Our target was methylmalonyl-CoA epimerase from a bacterium of the candidate phyla, and the sequence used may be a single domain of the enzyme.

Target sequence: MIKKFNHISIAVSNLEKSKKVFEEIFNKKCDMEVDVPDQKVKVAMFDIGGVLFEIIQPTDMESSIAQFVDNRGNALHHIAVSVDDIQKTIEEFIAKGYRMIDQKPRMGAEGHPIAFMHPKSSDGILIEFVEEKEEKKNE

We began with a helical minibinder of 90 residues: AQELYDAAERANNRIVRAGKRQGLSDSEIQQIAIEEIYDMFQAYLREHPGLSDAEREQIREEVANRVELWLMFAFGDNADLAAVQAVLNR

The predicted pose of the binder on its target:
């Protein structure tokens, strides 16, 4: 079911400042920068051992991410883990009594099906599940 | 129902921003936002009379979960999750 970490995302007020901070910490330039108008964010990404470290900045003061940053400052926004079957994952968590924000998979920005777990089920941490098919057999 | 969730998010965020600028308490802001979203949810159900009871309950649960998340973003520990459940289960 859960296979590996997919990404870690922090939300910040100033992407350019935070990008430079993490370029120094990681001793490398960020691997990708992109504006995502549909999600009202700018993103810088670092690939660290096959896990993306995302820095997101809101671009719309009325977005939910902007509200998060206004309340929390620069902070961890969510973590994401890869699963091989998102629909089954949602169903199994719901059957165990976990609260899922998404009752059905939706398409994430990168074209993979995703779902978020409600933070009350995960000790206050927002967790995203991302469907990624592995090249392994069904054994 | 994605159009409902998107519209509810925009309404919540506008109400929160305006309420904070007006100096309303966290409790007042949340109650206003929750009631508005409840009204939007009810209007959605009226516009979609063909939904099954199971579909209505799934939508209600997703609205409630999303509102709780948005209020947790804006208010942290002061998010009134009990109020969300109380209003959305009326």
């Amino acid at each position: 079911m859960i296979k590996k970490f997919n990404h870690i995302s922090i939300a910040v007020s100033n992407l350019e400042k935070s990008k430079k901070v993490f370029e120094e910490i990681f001793n490398k330039k960020c691997d990708m920068e992109v504006d995502v108008p549909d999600q009202k964010v700018k993103v810088a990404m670092f690939d660290i051992g096959g896990v993306l470290f995302e820095i997101i900045q809101p671009t719309d003061m009325e977005s939910s991410i902007a509200q998060f940053v206004d309340n929390r400052g620069n902070a961890l926004h969510h973590i994401a883990v890869s699963v091989d079957d998102i629909q089954k994952t949602i169903e199994e968590f719901i059957a165990k009594g976990y609260r899922m924000i998404d009752q059905k998979p939706r398409m994430g920005a990168e074209g993979h099906p995703i779902a978020f777990m409600h933070p009350k089920s995960s000790d206050g941490i927002l967790i995203e599940f991302v469907e990624e098919k592995e090249e392994k057999k069904n054994e | 129902a994605q159009e409902l969730y998107d519209a509810a998010e925009r309404a919540n965020n506008r109400i929160v921003r305006a309420g904070k600028r007006q100096g309303l308490s966290d409790s007042e802001i949340q109650q206003i936002a929750i009631e508005e979203i409840y009204d939007m949810f009810q209007a959605y159900l009226r516009e979609h009379p063909g939904l099954s009871d199971a579909e209505r309950e799934q939508i209600r649960e997703e609205v409630a979960n999303r509102v709780e998340l948005w209020l947790m973003f804006a208010f942290g520990d002061n998010a009134d999750l009990a109020a969300v459940q109380a209003v959305l289960n009326r």

The site had two neighboring parts. One ran from the target's Met61 to Arg72, along a loop and a helix, with His77 and Leu126 nearby. The other took in Arg99 to Arg106 and His118 to Lys120. The binder's first helix met the former, and its third helix spanned both. All structures and binding effects here were computed rather than measured, and they could be mistaken.

Each design was built on the best one so far, the baseline. The first introduced Arg17Leu and Leu69Asn, and predicted affinity was severely compromised. No reliable complex emerged. Arg17 had rested against the target's Met61 and Glu62, and Leu69 against its Ile101, Pro119 and Leu126. A polar amide probably suited that greasy patch poorly, though either mutation could have been responsible.

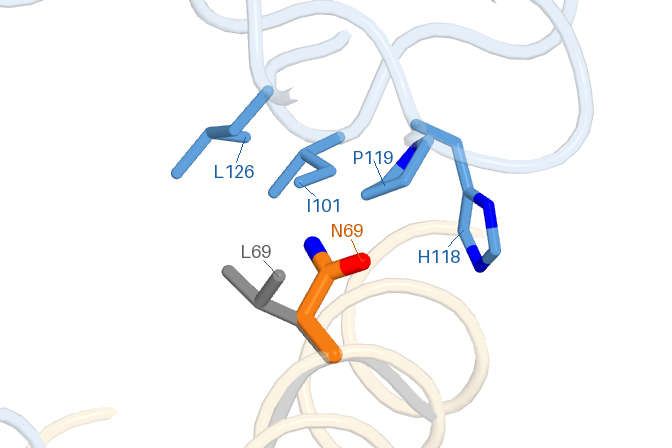
Leu69Asn overlaid on the earlier pose near Ile101, Pro119 and Leu126, with the old side chain gray, the new one orange and target residues blue. In every panel, a dashed line is a polar contact in that particular model; a bond that most other predictions lack is treated as absent in the text.

With Phe73Tyr, predicted binding dropped. Phe73 had nestled among the target's Ser64, Phe68, His77 and Leu126. Tyrosine added a hydrogen bond to His77, but both it and the binder's Leu69 lost touch with Leu126. The new bond apparently did not repay the disturbed hydrophobic packing.

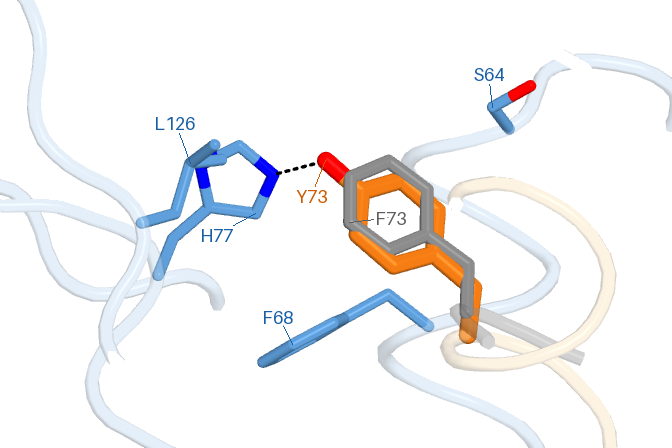
Phe73Tyr with the target's Ser64, Phe68, His77 and Leu126.

Swapping in Phe73Asn and Leu81Trp made a much weaker binder in the prediction, with no dependable placement. Asparagine could hardly fill the space of a phenyl ring, and tryptophan added bulk where Leu81 had met the target's Lys120. Their effects could not be separated.

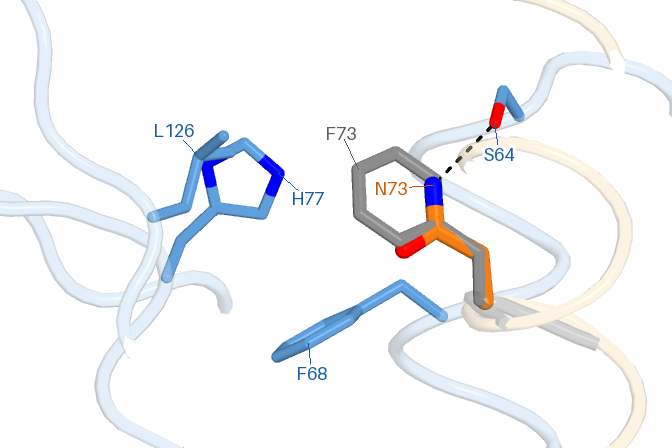
Phe73Asn with the target's Ser64, Phe68, His77 and Leu126.

The Phe75His form was predicted to perform worse than the baseline. Both side chains only grazed the target's Asn71, so the contacts did not explain the loss.

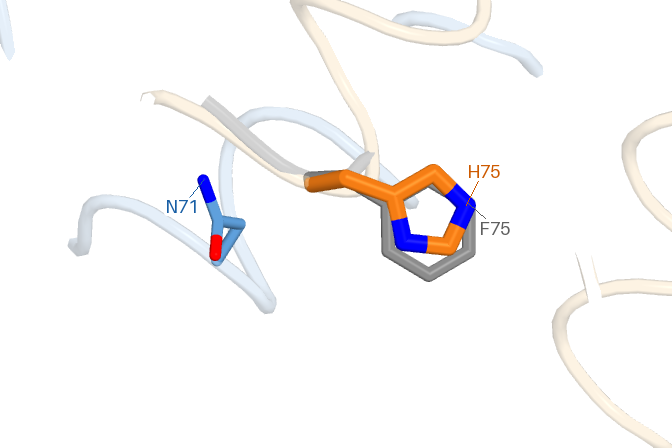
Phe75His beside the target's Asn71.

For Asn13Lys, the computed effect on binding was strongly unfavorable. Asn13 had hydrogen-bonded to the target's Ser64 and the backbone of Glu62. With lysine the binder found no convincing pose, perhaps because a long, charged side chain could not fit so close to that loop.

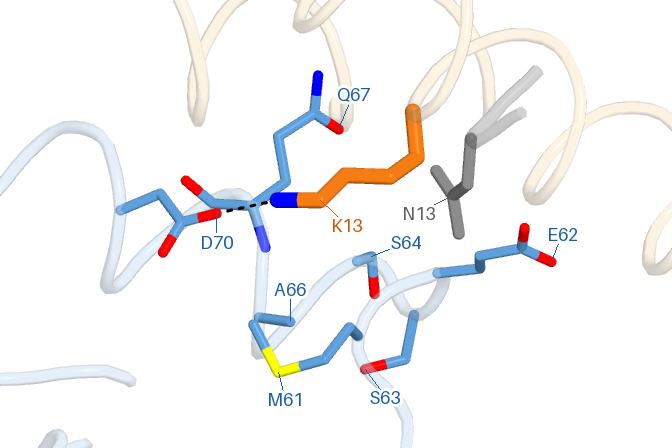
Asn13Lys beside the target's Glu62, Ser63, Ser64 and Gln67.

Introduced together, Gln58Trp, Met72Gln and Phe73Glu badly compromised predicted affinity, leaving no trustworthy complex. Gln58 had leaned on the target's Gln103, and Met72 on its Pro119. Burying a carboxylate in place of Phe73 was a plausible cause, but it was not tested alone.

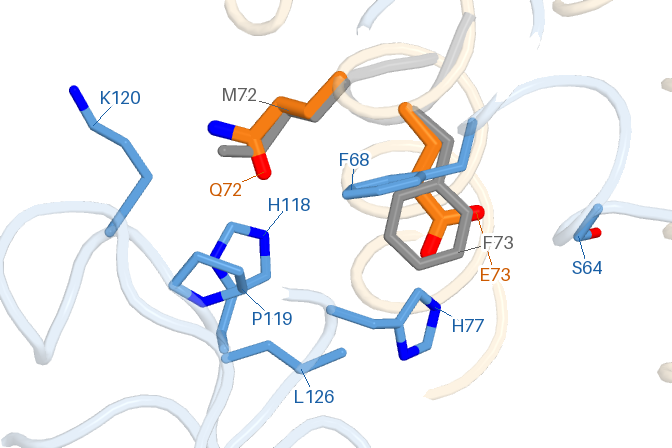
Phe73Glu and Met72Gln overlaid on the earlier pose near Phe68, His77, Pro119 and Leu126.

Given Leu69Phe and Phe75Ser, modelled binding fell steeply, and the pose became uncertain. The larger ring may have crowded the target's Ile101, Pro119 and Leu126, while serine removed a hydrophobic group that could have supported the binder's own fold.

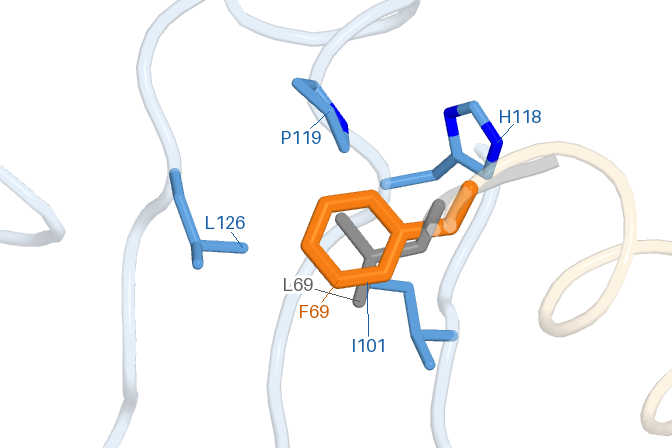
Leu69Phe with the target's Ile101, His118, Pro119 and Leu126.

Swapping in Glu9Asp left a weaker predicted binder. Aspartate kept the hydrogen bond to the target's Ser64, so no missing contact accounted for this. Possibly the shorter side chain made that bond with poorer geometry.

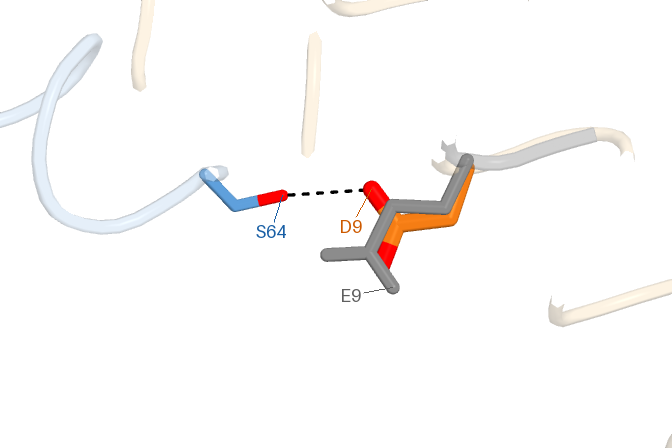
Glu9Asp beside the target's Ser64.

The design carrying Phe73Gln and Phe75Ser performed far worse than the baseline in the prediction and could not be placed with confidence. Two aromatic rings had given way to polar groups, one of them against the target's Phe68 and Leu126, where glutamine seemed a poor substitute.

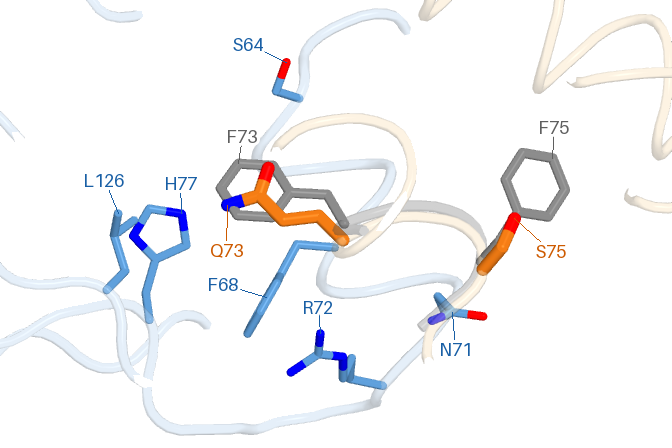
Phe73Gln and Phe75Ser near the target's Phe68, Asn71, His77 and Leu126.

For Gln58Arg, the predicted effect was favorable. Glutamine had touched the target's Gln103, whereas arginine lay against Lys104, despite their like charges. The binder's Glu61 gained a hydrogen bond to Gln103, its Arg66 settled against Ile101, and its Glu62 no longer sat close to the target's negative Asp102. The benefit probably came from this wider adjustment. This design became the baseline.

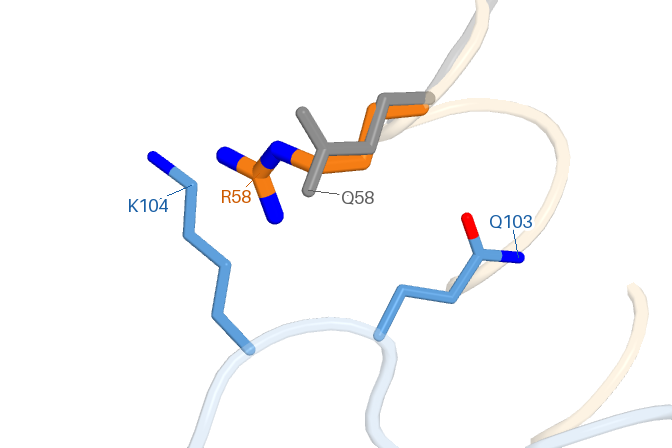
Gln58Arg with the target's Gln103 and Lys104.

Introducing Met72Phe severely compromised computed affinity, and no credible pose remained. Methionine had lain against the target's Pro119 while its backbone bonded to the target's Arg72. A rigid ring may not have fitted where a flexible chain did.

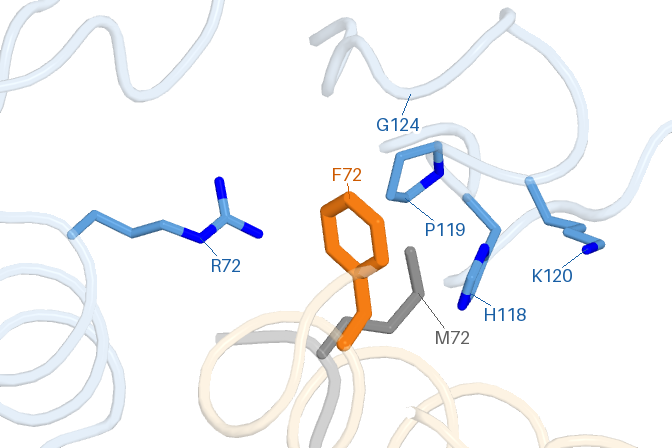
Met72Phe near the target's Arg72, His118, Pro119 and Lys120.

With Glu62Arg, Arg66Phe and Glu68Gln, predicted binding dropped sharply, again without a settled complex. Glu62 had bonded to the backbone of the target's Gln103. Arg66 had formed a salt bridge with the target's Asp102, and Glu68 another with its Arg99. Removing both charge pairs was likely costly, although no single mutation could be blamed.

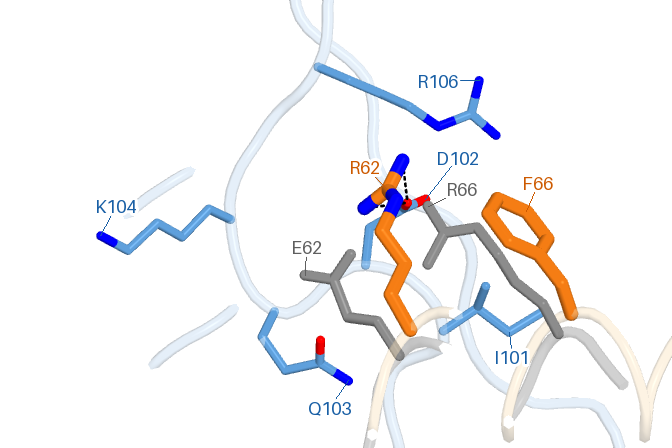
Glu62Arg and Arg66Phe along the target's Ile101 to Lys104 and Arg106.

Swapping in Asn13Ser and Asp39Gly gave a stronger predicted binder. Where asparagine had bonded to the target's Ser64 and the Glu62 backbone, serine bonded to the backbones of Glu62 and Ser63. The binder's Glu9 also gained contact with Ser63 and a bond to the Ser64 backbone. A small residue may have let the helix sit closer, which would fit the lysine result too. Position 39 had no lasting target contact, but could not be ruled out. Both mutations entered the baseline.

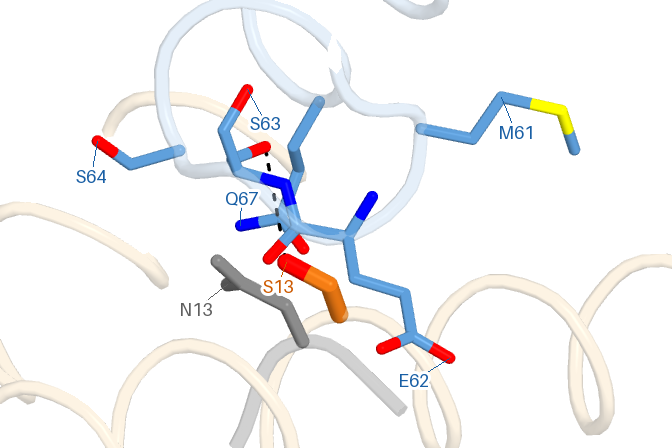
Asn13Ser beside the target's Glu62, Ser63, Ser64 and Gln67.

The Ala74Val form was predicted to perform on a par with the baseline. Valine kept alanine's contact with the target's Gln67 and reached Asn71, but the binder's Ser13 lost its bond to Ser63. Gains and losses may have cancelled, and alanine stayed.

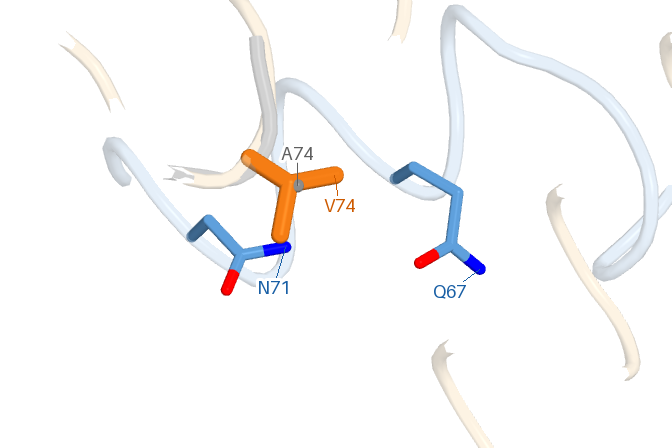
Ala74Val with the target's Gln67 and Asn71.

For Asn65Arg with Phe75Leu, the computed effect was strongly unfavorable. Asn65 had hydrogen-bonded to the target's Arg99 and the Met100 backbone while touching Ile101 and His118. Arginine lost those bonds and lay against Arg99 and Gln103, with a backbone bond to His118. That made it the likelier cause, though position 75, out of steady contact, had proved sensitive before.

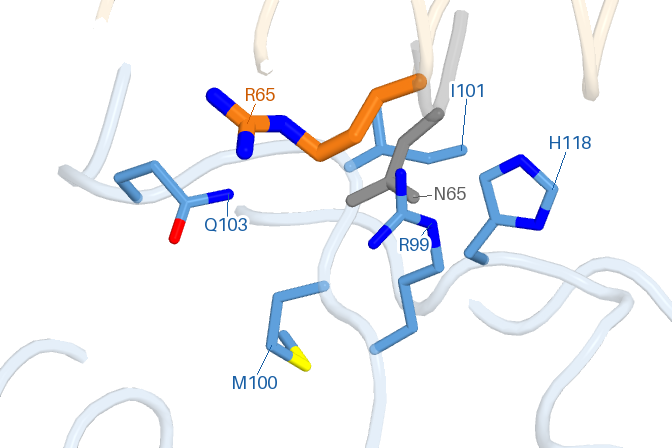
Asn65Arg among the target's Arg99, Met100, Ile101, Gln103 and His118.

Introduced together, Ala11Val, Asp80Asn and Leu88Met improved predicted affinity. None of these positions held a steady contact with the target, before or after. The binder's Ser13 gained contact with Ser63 and Gln67, while its Arg10 and Ala74 lost touch with Glu62 and Gln67, respectively. These shifts offered no clear explanation, and all three mutations were carried forward.

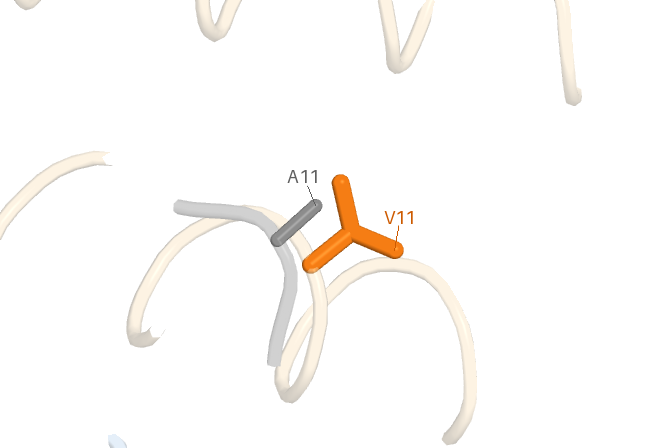
Ala11Val, with no target residue close enough to be drawn.

Given Lys20Arg, Arg58Gln and Met88Phe, modelled binding dropped. Arg20 merely brushed the target's Gln67 and Asn71, and Phe88 stayed out of contact. Gln58 still touched the target's Gln103 and Lys104, but the binder's Glu61 lost its bond to Gln103 and its Glu62 again approached Asp102. This mirrored the earlier result at position 58, suggesting that giving up arginine contributed.

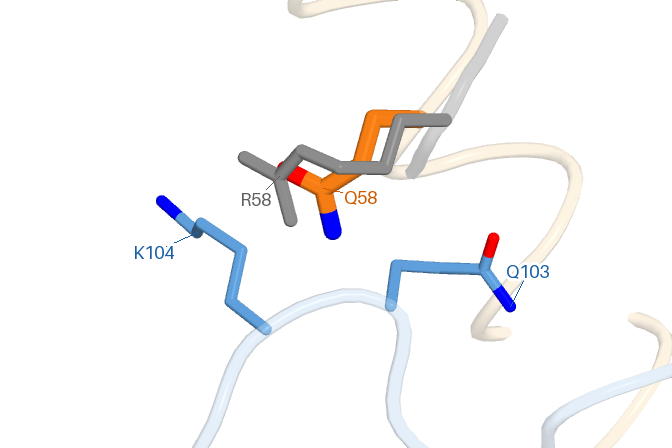
Arg58Gln with the target's Gln103 and Lys104.

Swapping in His48Asn, Arg58Gln and Phe73Leu produced a far weaker predicted binder. Position 48 lay away from the interface. Leu73 still met the target's Phe68 but no longer reached Ser64, His77 or Leu126, and the binder's Glu61 and Glu62 both lost their bonds to Gln103. Both parts of the site appeared to have loosened.

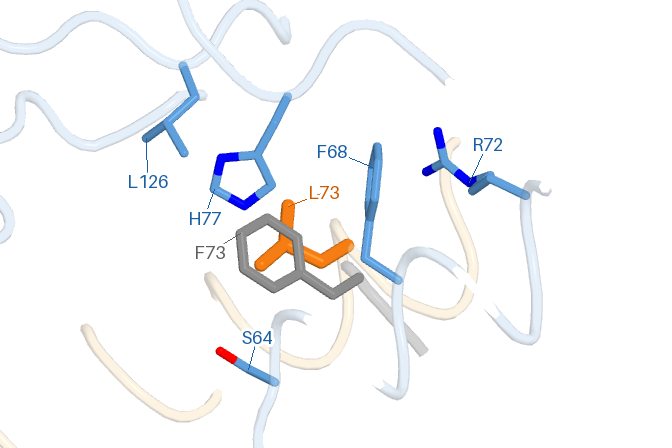
Phe73Leu with the target's Ser64, Phe68, Arg72, His77 and Leu126.

The Phe73Met form was predicted to perform far worse than the baseline. Methionine kept contact with the target's Ser64, Phe68 and His77 but, like tyrosine, missed Leu126. The binder's Met72 also lost its backbone bond to the target's Arg72. Hydrophobicity alone was apparently not enough, and the ring's shape seemed to matter.

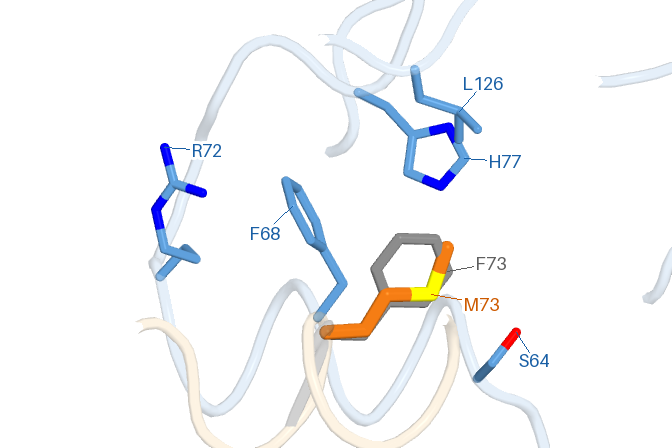
Phe73Met with the target's Ser64, Phe68, Arg72, His77 and Leu126.

The best design overall therefore carried Ala11Val, Asn13Ser, Asp39Gly, Gln58Arg, Asp80Asn and Leu88Met. It was predicted to bind far better than the starting design, with a confidently modelled interface.

Final sequence: AQELYDAAERVNSRIVRAGKRQGLSDSEIQQIAIEEIYGMFQAYLREHPGLSDAERERIREEVANRVELWLMFAFGDNANLAAVQAVMNR

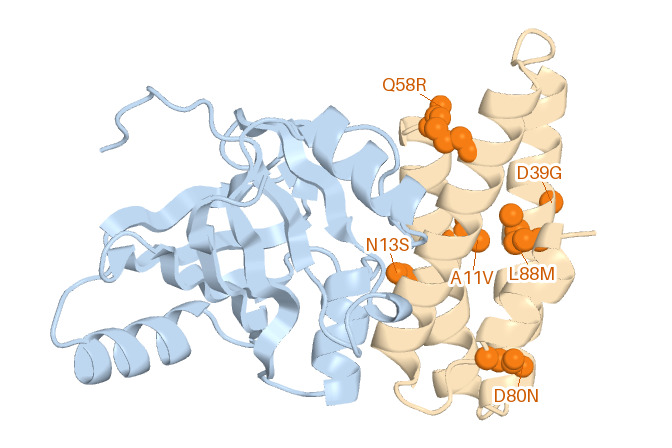
The final complex, with the target pale blue, the binder pale orange and the side chains that differ from the start as orange spheres.

So what did this target want from a binder? The predictions favored a closely fitted hydrophobic center on the third helix: Phe73 against the target's Phe68, His77 and Leu126, with Met72 against Pro119. Leu69, against Ile101, Pro119 and Leu126, belonged to that center too, though it was never varied alone.

Around it, they favored matched polar groups. Arg58 beside the target's Lys104 had direct support. The evidence was less direct for Asn65 bonding to Arg99 and Met100, and for Arg66 and Glu68 pairing with Asp102 and Arg99. On the first helix, they favored glutamate's reach at position 9 and a small hydrogen-bonding residue such as serine at 13, facing the target's Glu62 to Ser64.

The predictions argued against replacing Phe73, even with tyrosine or methionine, and against a rigid ring at 72 or a long, charged chain at 13. They also argued for keeping Phe75, which mattered despite hardly meeting the target.